Reshaping a nanobody against a DUF1428 protein

The target is a DUF1428 domain-containing protein from Pseudorhodobacter: MTYIDAFVAPVPKSKLDEYFVIAAKMAPMWKAHGVLSVVETRPDDVPMGKVTSFPRAVQCGPGEVPVFGYMTYRDRAHRDAVMEAAMADPEIGKLMMEAPMDGKRMIFGGFTIETDA

The starting binder is a 121-residue nanobody: EVQLVESGGGVVQPGGSLRLSCAASGFASSKSYLYWYRQAAGIERELIARIRGDGTTDYVDSVKGRFTISRDNSENTMYLQMNSLRAEDTGLYYCAALVKGEGHGIWIPYWGQGTLVTVSS

Predicted complex (target, then binder):
């Protein structure tokens, strides 16, 4: 696994279960389009920190928590091709639009694996 | 900053027509998926039409043949032409977009604030 898309988004605590219901529906759809691994995580021990932290990075307000997830691919070219095809799938697009998270505060990026032990 | 601004809502009689506009800024609408959703009182928000970057359109059955989604790339604007309007078409109409974020790997959902359509005599 040589390439990762990672993201963090703020989600209202009251809507976490709804978020993960949608994420669970999307995961097999991502895999069917060629994503190697799809990981969505529920926060458990995520400190607020003083200078920065996961909650601060996405500007969580009262009643919000950060959710973290990632997807893996063979390389950058594989990621670009898979994502273009997956976003043409109308069911993926619908679920992404309906997920209860703030896209404006979402942070994300693509990373290459340098160490894999 | 990505923004979507709807306009064109109003009051119209049954059988009438309206054209909604969605002015997009902060992204190229030709490289995104654009949507119209509607929400009647007490009901969940419902997808009604989609247009892709290649111009392909999809509609739910309840609006097929009556509504037409279109895009003007030179104005970065999406439209919804609504004909043969019925009372059940009353609701708040939202423009929405799934926009490719920086780095080309993550697509981000954005919503407009909505424009009200009322179909009544």
């Amino acid at each position: 696994m040589t390439y990762i898309d990672a993201f963090v988004a703020p989600v209202p605590k009251s809507k976490l279960d709804e978020y993960f219901v949608i994420a669970a529906k999307m995961a097999p759809m991502w895999k069917a389009h060629g994503v190697l691994s799809v990981v969505e995580t529920r926060p458990d021990d995520v400190p607020m920190g003083k200078v920065t932290s996961f909650p601060r990075a996405v500007q969580c307000g009262p009643g919000e928590v950060p959710v973290f997830g990632y997807m893996t691919y063979r390389d950058r070219a594989h990621r670009d091709a898979v994502m273009e095809a997956a976003m043409a799938d109308p069911e993926i697009g619908k679920l992404m639009m309906e997920a209860p998270m703030d896209g404006k505060r979402m942070i994300f990026g693509g990373f290459t694996i340098e160490t894999d032990a | 900053e990505v923004q979507l601004v709807e306009s064109g809502g109003g009051v119209v009689q049954p059988g009438g027509s309206l054209r909604l506009s969605c002015a997009a800024s902060g992204f190229a609408s030709s490289k995104s998926y654009l949507y119209w959703y509607r929400q009647a009182a007490g009901i969940e928000r419902e997808l009604i039409a989609r247009i892709r970057g290649d111009g392909t359109t999809d509609y739910v059955d309840s609006v097929k043949g009556r509504f037409t989604i279109s895009r003007d790339n030179s104005e970065n604007t999406m439209y919804l032409q609504m004909n043969s309007l019925r009372a059940e078409d009353t609701g708040l109409y939202y423009c929405a977009a799934l926009v490719k974020g920086e780095g080309h790997g993550i697509w981000i959902p954005y919503w407009g604030q909505g424009t009200l359509v009322t179909v009544s005599s």

The site is mostly helical and rich in methionine. The target's Met87, Met96, Met97 and Phe108 offer a greasy surface, with charged residues such as Arg79, Asp80 and Lys104 around it. The nanobody meets it mainly through its third binding loop, CDR3, with help from CDR1, CDR2 and the framework.

All structures and binding effects described here are predicted rather than measured. Numbering runs sequentially along each chain and follows no antibody scheme. Substitutions are always in the binder, and each design is built on the current lead, initially the starting sequence.

The first design is A96R+H104Y+W107L. In CDR3, Trp107 rests on the target's Met87, while Ala96 grazes target Met97 and His104 grazes target Arg76, Arg79 and Asp80. With these substitutions in place, predicted binding is far weaker, and the starting sequence stays. The model finds no reliable pose, so crowding by arginine and loss of the broad tryptophan ring are only possible causes.

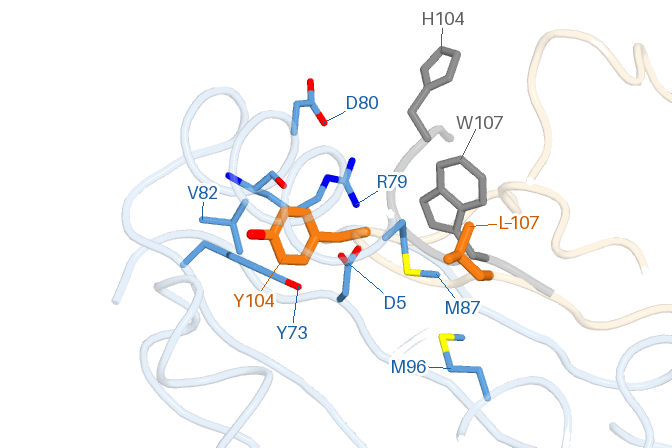
H104Y+W107L laid onto the earlier pose near target Arg79, Asp80 and Met87, with old side chains gray, new ones orange and target residues blue. Throughout, dashed lines are the polar contacts of just the one model drawn; the text goes by what most predictions agree on, which may be fewer bonds.

In S29V+G53K+H104Q, the binder's Ser29 and Gly53 start without a steady partner, and His104 only skims the charged rim. The interface is predicted to become stronger, making this the current lead. Lys53 in CDR2 forms a salt bridge with target Glu84, and framework Tyr37 gains contact with target Glu98. Val29 stays free, and Gln104 just brushes target Arg79. The new charge pair is a plausible reason, though its effect is not isolated.

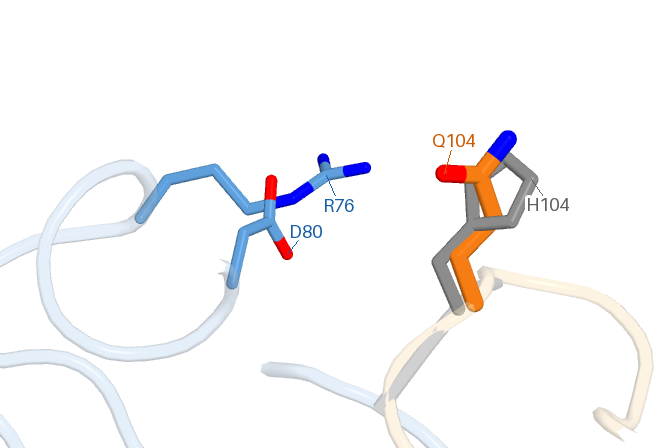
H104Q beside the target's Arg76 and Asp80.

K53R+P109S changes that bridging lysine and the CDR3 proline lying against target Met97 and Met101. Predicted binding is about the same, so the lead stands. Arg53 loses the bridge, Ser109 keeps only target Met97, and binder Tyr33 gains a hydrogen bond to the backbone of target Met87. Gains and losses may cancel, or the bridge may matter little.

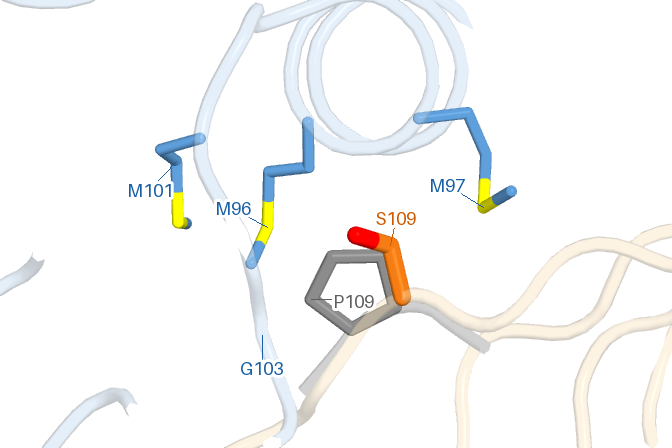
P109S near the target's Met96, Met97, Met101 and Gly103.

Next is R52L+A97R. Binder Arg52 lightly touches target Ala88 and Pro90, and binder Ala97 sits at the edge of target Met97. This design is expected to bind far more weakly than the current lead and is set aside. It has no dependable pose, but a long, charged arginine may fit poorly at the base of CDR3.

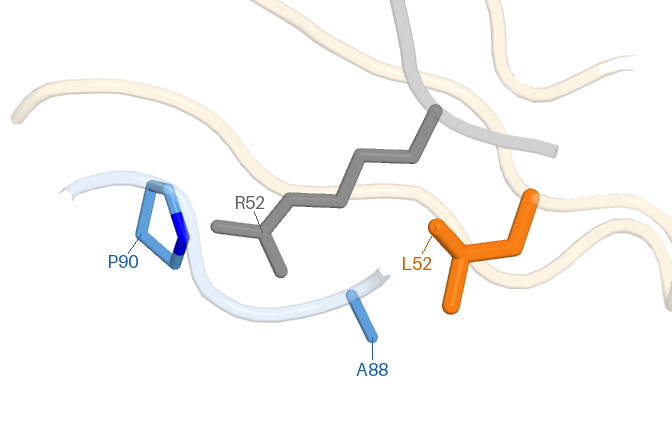
R52L beside the target's Ala88 and Pro90.

G105P+I106L alters the middle of CDR3, where Gly105 skims target Asp5, Arg79 and Met83, and Ile106 meets target Asp5 and Phe108. Edited this way, the binder is predicted to bind less strongly, and neither change is kept. Pro105 presses on target Arg79 and Phe108, and Leu106 reaches target Met83, Met96, Met106 and Phe108. However, binder Lys53 loses its bridge, and Leu98 leaves target Met87 and Met96. A stiffer loop may gain local packing at the expense of the wider fit.

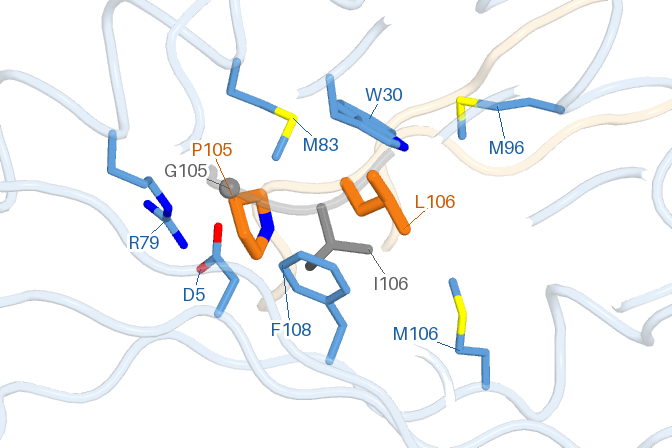
G105P+I106L among the target's Arg79, Met83, Met96, Met106 and Phe108.

Y33F+R52K+A96S replaces a CDR1 tyrosine lying on target Met87 and Ala88, along with the lightly engaged Arg52 and Ala96. Judged against the current lead, it gives diminished predicted binding and is dropped. Phe33 keeps the same partners and Ser96 remains marginal, but Lys52 has no steady contact and binder Leu98 loses target Met87. These small shifts do not single out a cause.

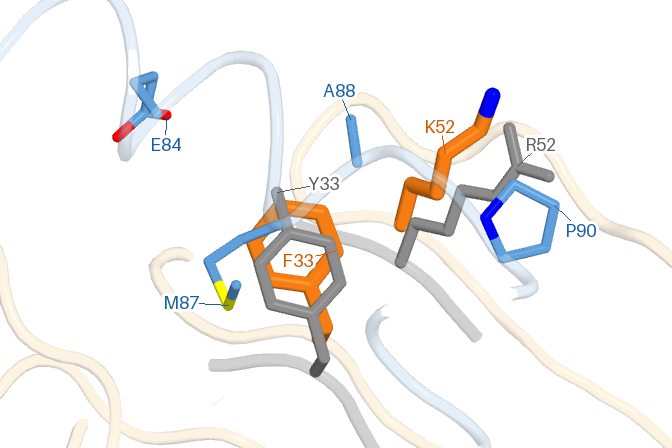
Y33F+R52K near the target's Glu84, Met87, Ala88 and Pro90.

Y33L+A97W+P109S changes the same tyrosine, the alanine bordering target Met97, and the proline on target Met97 and Met101. With all three in place, modelled binding is far weaker, and the lead is unchanged. No convincing pose emerges. Since P109S was tolerated alongside K53R, suspicion falls more on the bulky tryptophan or on Leu33.

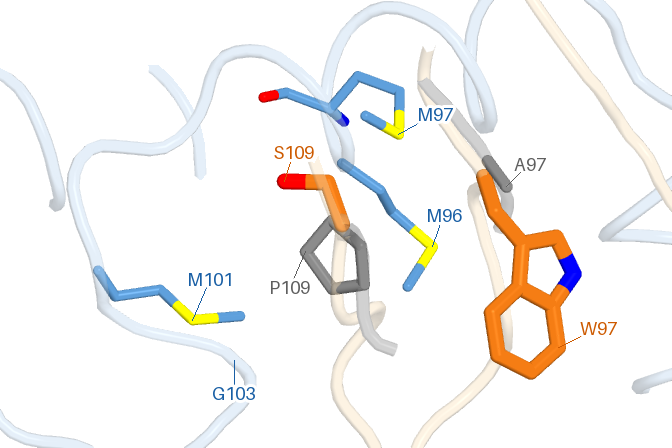
A97W+P109S laid onto the earlier pose near target Met96, Met97 and Met101.

Y33R+R52Y+Q104H again replaces the tyrosine on target Met87 and Ala88, plus two side chains with only glancing contacts, Arg52 near target Pro90 and Gln104 near target Arg79. The computed interface becomes stronger, and this is now the current lead. Arg33 hydrogen-bonds to the backbone of target Met87 and Ala88, Tyr52 brushes target Pro90, and the restored His104 settles on target Asp80. Binder Ile106 also gains target Trp30, Met87 and Met96. That deeper hydrophobic seating may outweigh what the binder gives up: the Lys53 bridge, Arg50 packing on target Pro90, and Leu98 contact with target Met87.

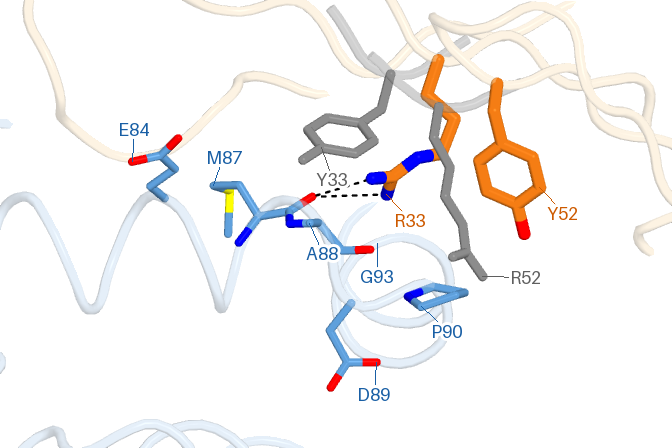
Y33R+R52Y beside the target's Met87, Ala88, Asp89 and Pro90.

Y35F+Y110L replaces a CDR1 tyrosine against target Met97 and a CDR3 tyrosine against target Lys104. Predicted binding increases, and both substitutions join the current lead. Phe35 and Leu110 keep those partners, while the backbone of framework Val2 gains a hydrogen bond to target Lys104. Shedding a hydroxyl may suit the methionine surface, and the smaller leucine may let the lysine approach the binder's backbone. Either change could be responsible.

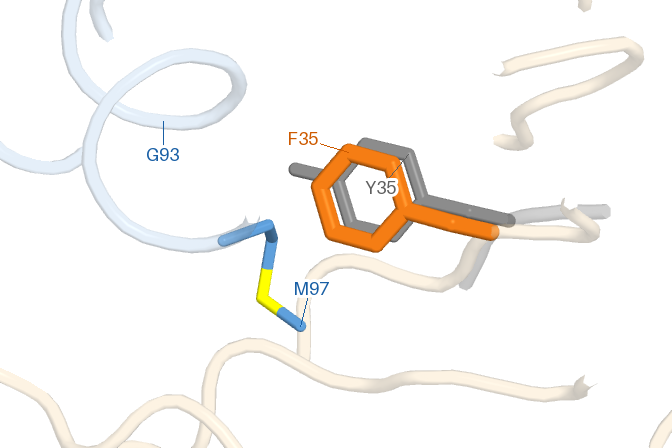
Y35F near the target's Gly93 and Met97.

In the lead, Tyr52 now lies on target Pro90, Leu110 on target Lys104, and Ile106 among target Trp30, Met83, Met96 and Phe108. Y52A+I106F+L110Y changes all three, and is expected to bind far more weakly, so it is not kept. Ala52 loses contact, and Phe106 trades target Trp30 and Met96 for target Met106. The binder's Val2 hydrogen bond disappears, as does Pro109 contact with target Met101. Several losses may be adding up.

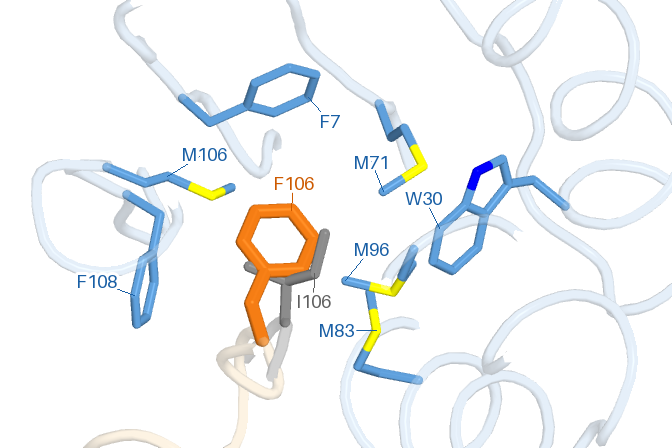
I106F among the target's Trp30, Met83, Met96, Met106 and Phe108.

I106L+L110Y changes the isoleucine in that hydrophobic pocket and the leucine beside target Lys104, leaving Tyr52 alone. This binder is predicted to bind much less strongly, and the lead holds. Leu106 touches target Met106 but misses target Trp30. Tyr110 still meets the lysine, yet the Val2 bond is lost and binder Tyr37 parts from target Glu98. Shape may matter here as much as greasiness.

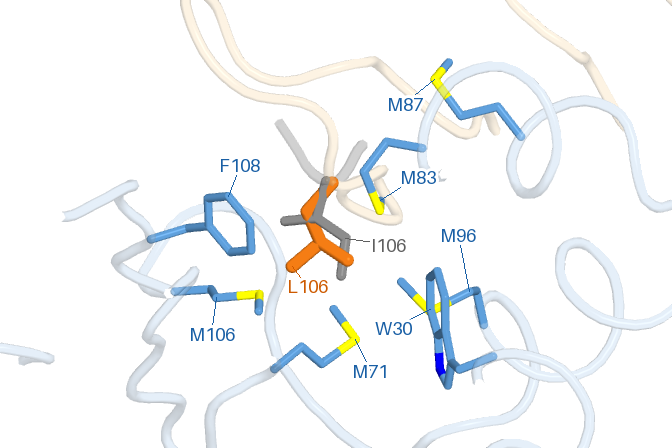
I106L among the target's Trp30, Met83, Met96, Met106 and Phe108.

H104N+W107M replaces the CDR3 rings resting on target Asp80 and Met87. Against the current lead, it gives greatly diminished predicted binding and is discarded. Asn104 only grazes target Arg76 and Arg79, although Met107 keeps target Met87. Binder Arg33 and Leu98 gain contacts, but Tyr52 leaves target Pro90 and Ile108 leaves target Phe108. The rings may help seat the binder as a whole.

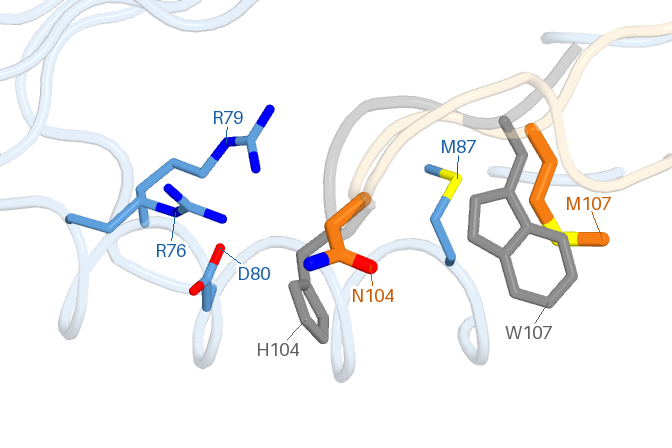
H104N+W107M near the target's Arg76, Arg79, Asp80 and Met87.

G103D+H104G+W107Y changes the same two rings and binder Gly103, which has no steady partner. With these in place, computed binding is far weaker than for the lead, which stays. Neither Asp103 nor Gly104 holds the target, Tyr107 remains on target Met87, and binder Leu98 gains target Gly93. Lost histidine packing, a looser loop or the smaller aromatic ring could each contribute.

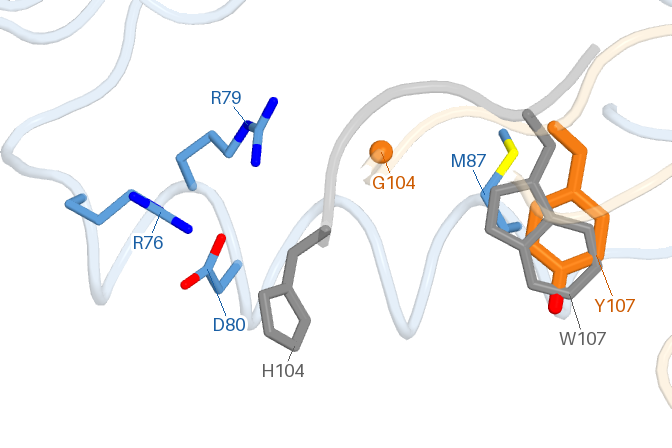
H104G+W107Y beside the target's Arg76, Arg79, Asp80 and Met87.

R33M+G105Q+I106Y replaces the pocket isoleucine and two residues now in only light contact, Arg33 by target Met87 and Ala88, and Gly105 by target Arg79 and Met83. The interface is predicted to become far weaker, and the design is dropped. Met33 merely skims the surface, while Gln105 and Tyr106 have no steady contact. Despite some gains elsewhere, binder His104 and Ile108 lose target Asp80 and Phe108 respectively, and the Val2 bond goes. The added bulk probably lifts this part of CDR3 away.

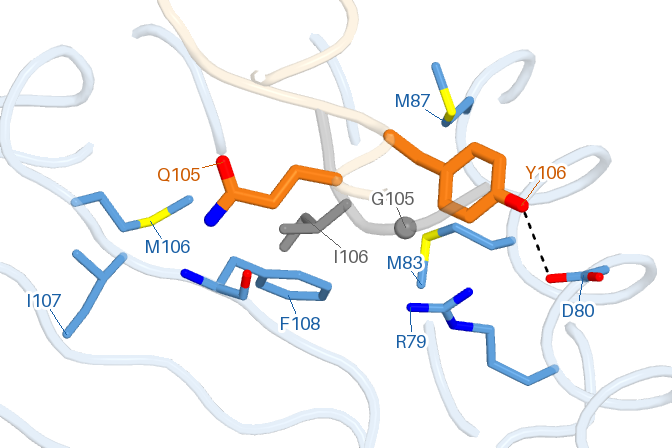
G105Q+I106Y near the target's Arg79, Met83, Met87 and Phe108.

L98F+I106Y+L110N alters the CDR3 leucine on target Met96 and Met97, the pocket isoleucine, and the leucine on target Lys104. Predicted binding falls sharply, leaving the lead in place. There is no trustworthy pose to explain why, though two larger rings may overfill closely packed positions.

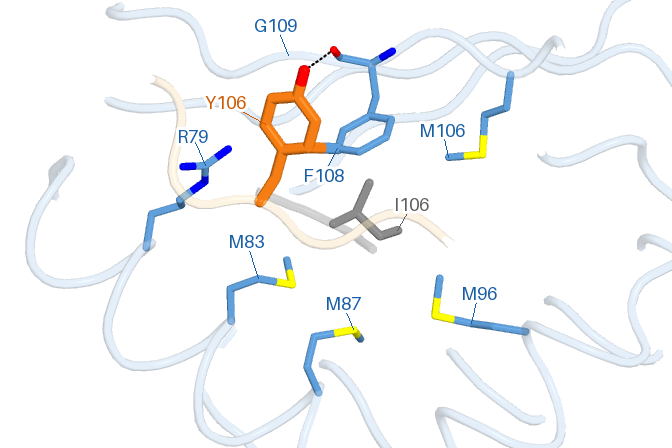
I106Y near the target's Met83, Met87, Met96, Met106 and Phe108.

H104E+W107I exchanges the histidine on target Asp80 and the tryptophan on target Met87. This design is expected to bind far more weakly and is not carried forward. Its pose is uncertain, but glutamate could be repelled by the aspartate, and isoleucine offers the methionine much less surface than tryptophan does.

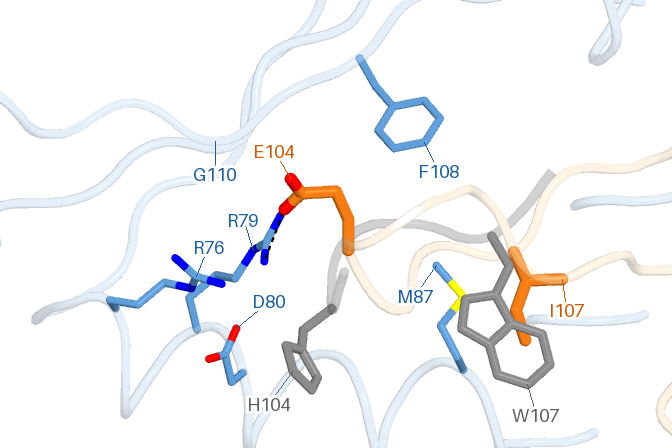
H104E+W107I near the target's Arg76, Arg79, Asp80 and Met87.

Y52A+L110Y changes the residues on target Pro90 and Lys104 while keeping Ile106. So edited, the binder is predicted to bind much less strongly, and the lead remains. Ala52 loses contact, and Tyr110 keeps the lysine but the Val2 bond again vanishes. Binder Ile106 shifts from target Trp30 and Met96 to target Met106, and new contacts from binder Leu98 and His104 apparently do not compensate. This pair thus produces a large predicted loss even without I106F.

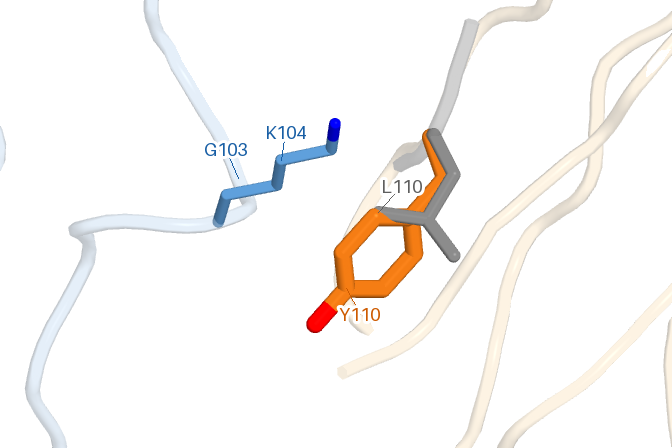
L110Y beside the target's Gly103 and Lys104.

The best design overall is the lead established by Y35F+Y110L. It carries S29V+Y33R+Y35F+R52Y+G53K+Y110L relative to the start, has a confidently modelled interface, and is predicted to bind far better.

Its sequence is: EVQLVESGGGVVQPGGSLRLSCAASGFAVSKSRLFWYRQAAGIERELIARIYKDGTTDYVDSVKGRFTISRDNSENTMYLQMNSLRAEDTGLYYCAALVKGEGHGIWIPLWGQGTLVTVSS

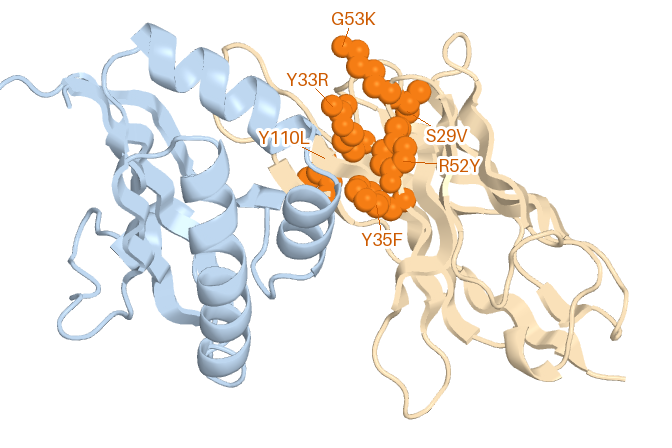
The final complex, with the target pale blue, the binder pale orange and side chains that differ from the start shown as orange spheres.

The predictions favor a binder that covers this target's methionine-rich surface with closely fitted hydrophobic side chains. CDR3 carries most of the interface: a branched Ile106 among target Trp30, Met83, Met96 and Phe108, a broad Trp107 on target Met87, Ile108 on target Phe108, and Leu98 and Pro109 over target Met96 and Met97. The binder's Phe35 and Trp111 add aromatic packing on target Met97, and Trp111 also bonds to its backbone.

Around that core, the favored combination puts Tyr52 on target Pro90, His104 on target Asp80, and a compact Leu110 beside target Lys104. Hydrogen bonds link binder Val2, Tyr37 and Arg50 to target Lys104, Glu98 and the Pro90 backbone, respectively.

The predictions argue against bulky residues at binder positions 96 and 97, leucine or aromatics at 106, smaller side chains at 107, replacing the glycine at 105, and returning to tyrosine at 110. Because every substitution came with others, these preferences are inferred from combinations, and they are best supported where the same pattern recurs, at binder positions 106, 107 and 110.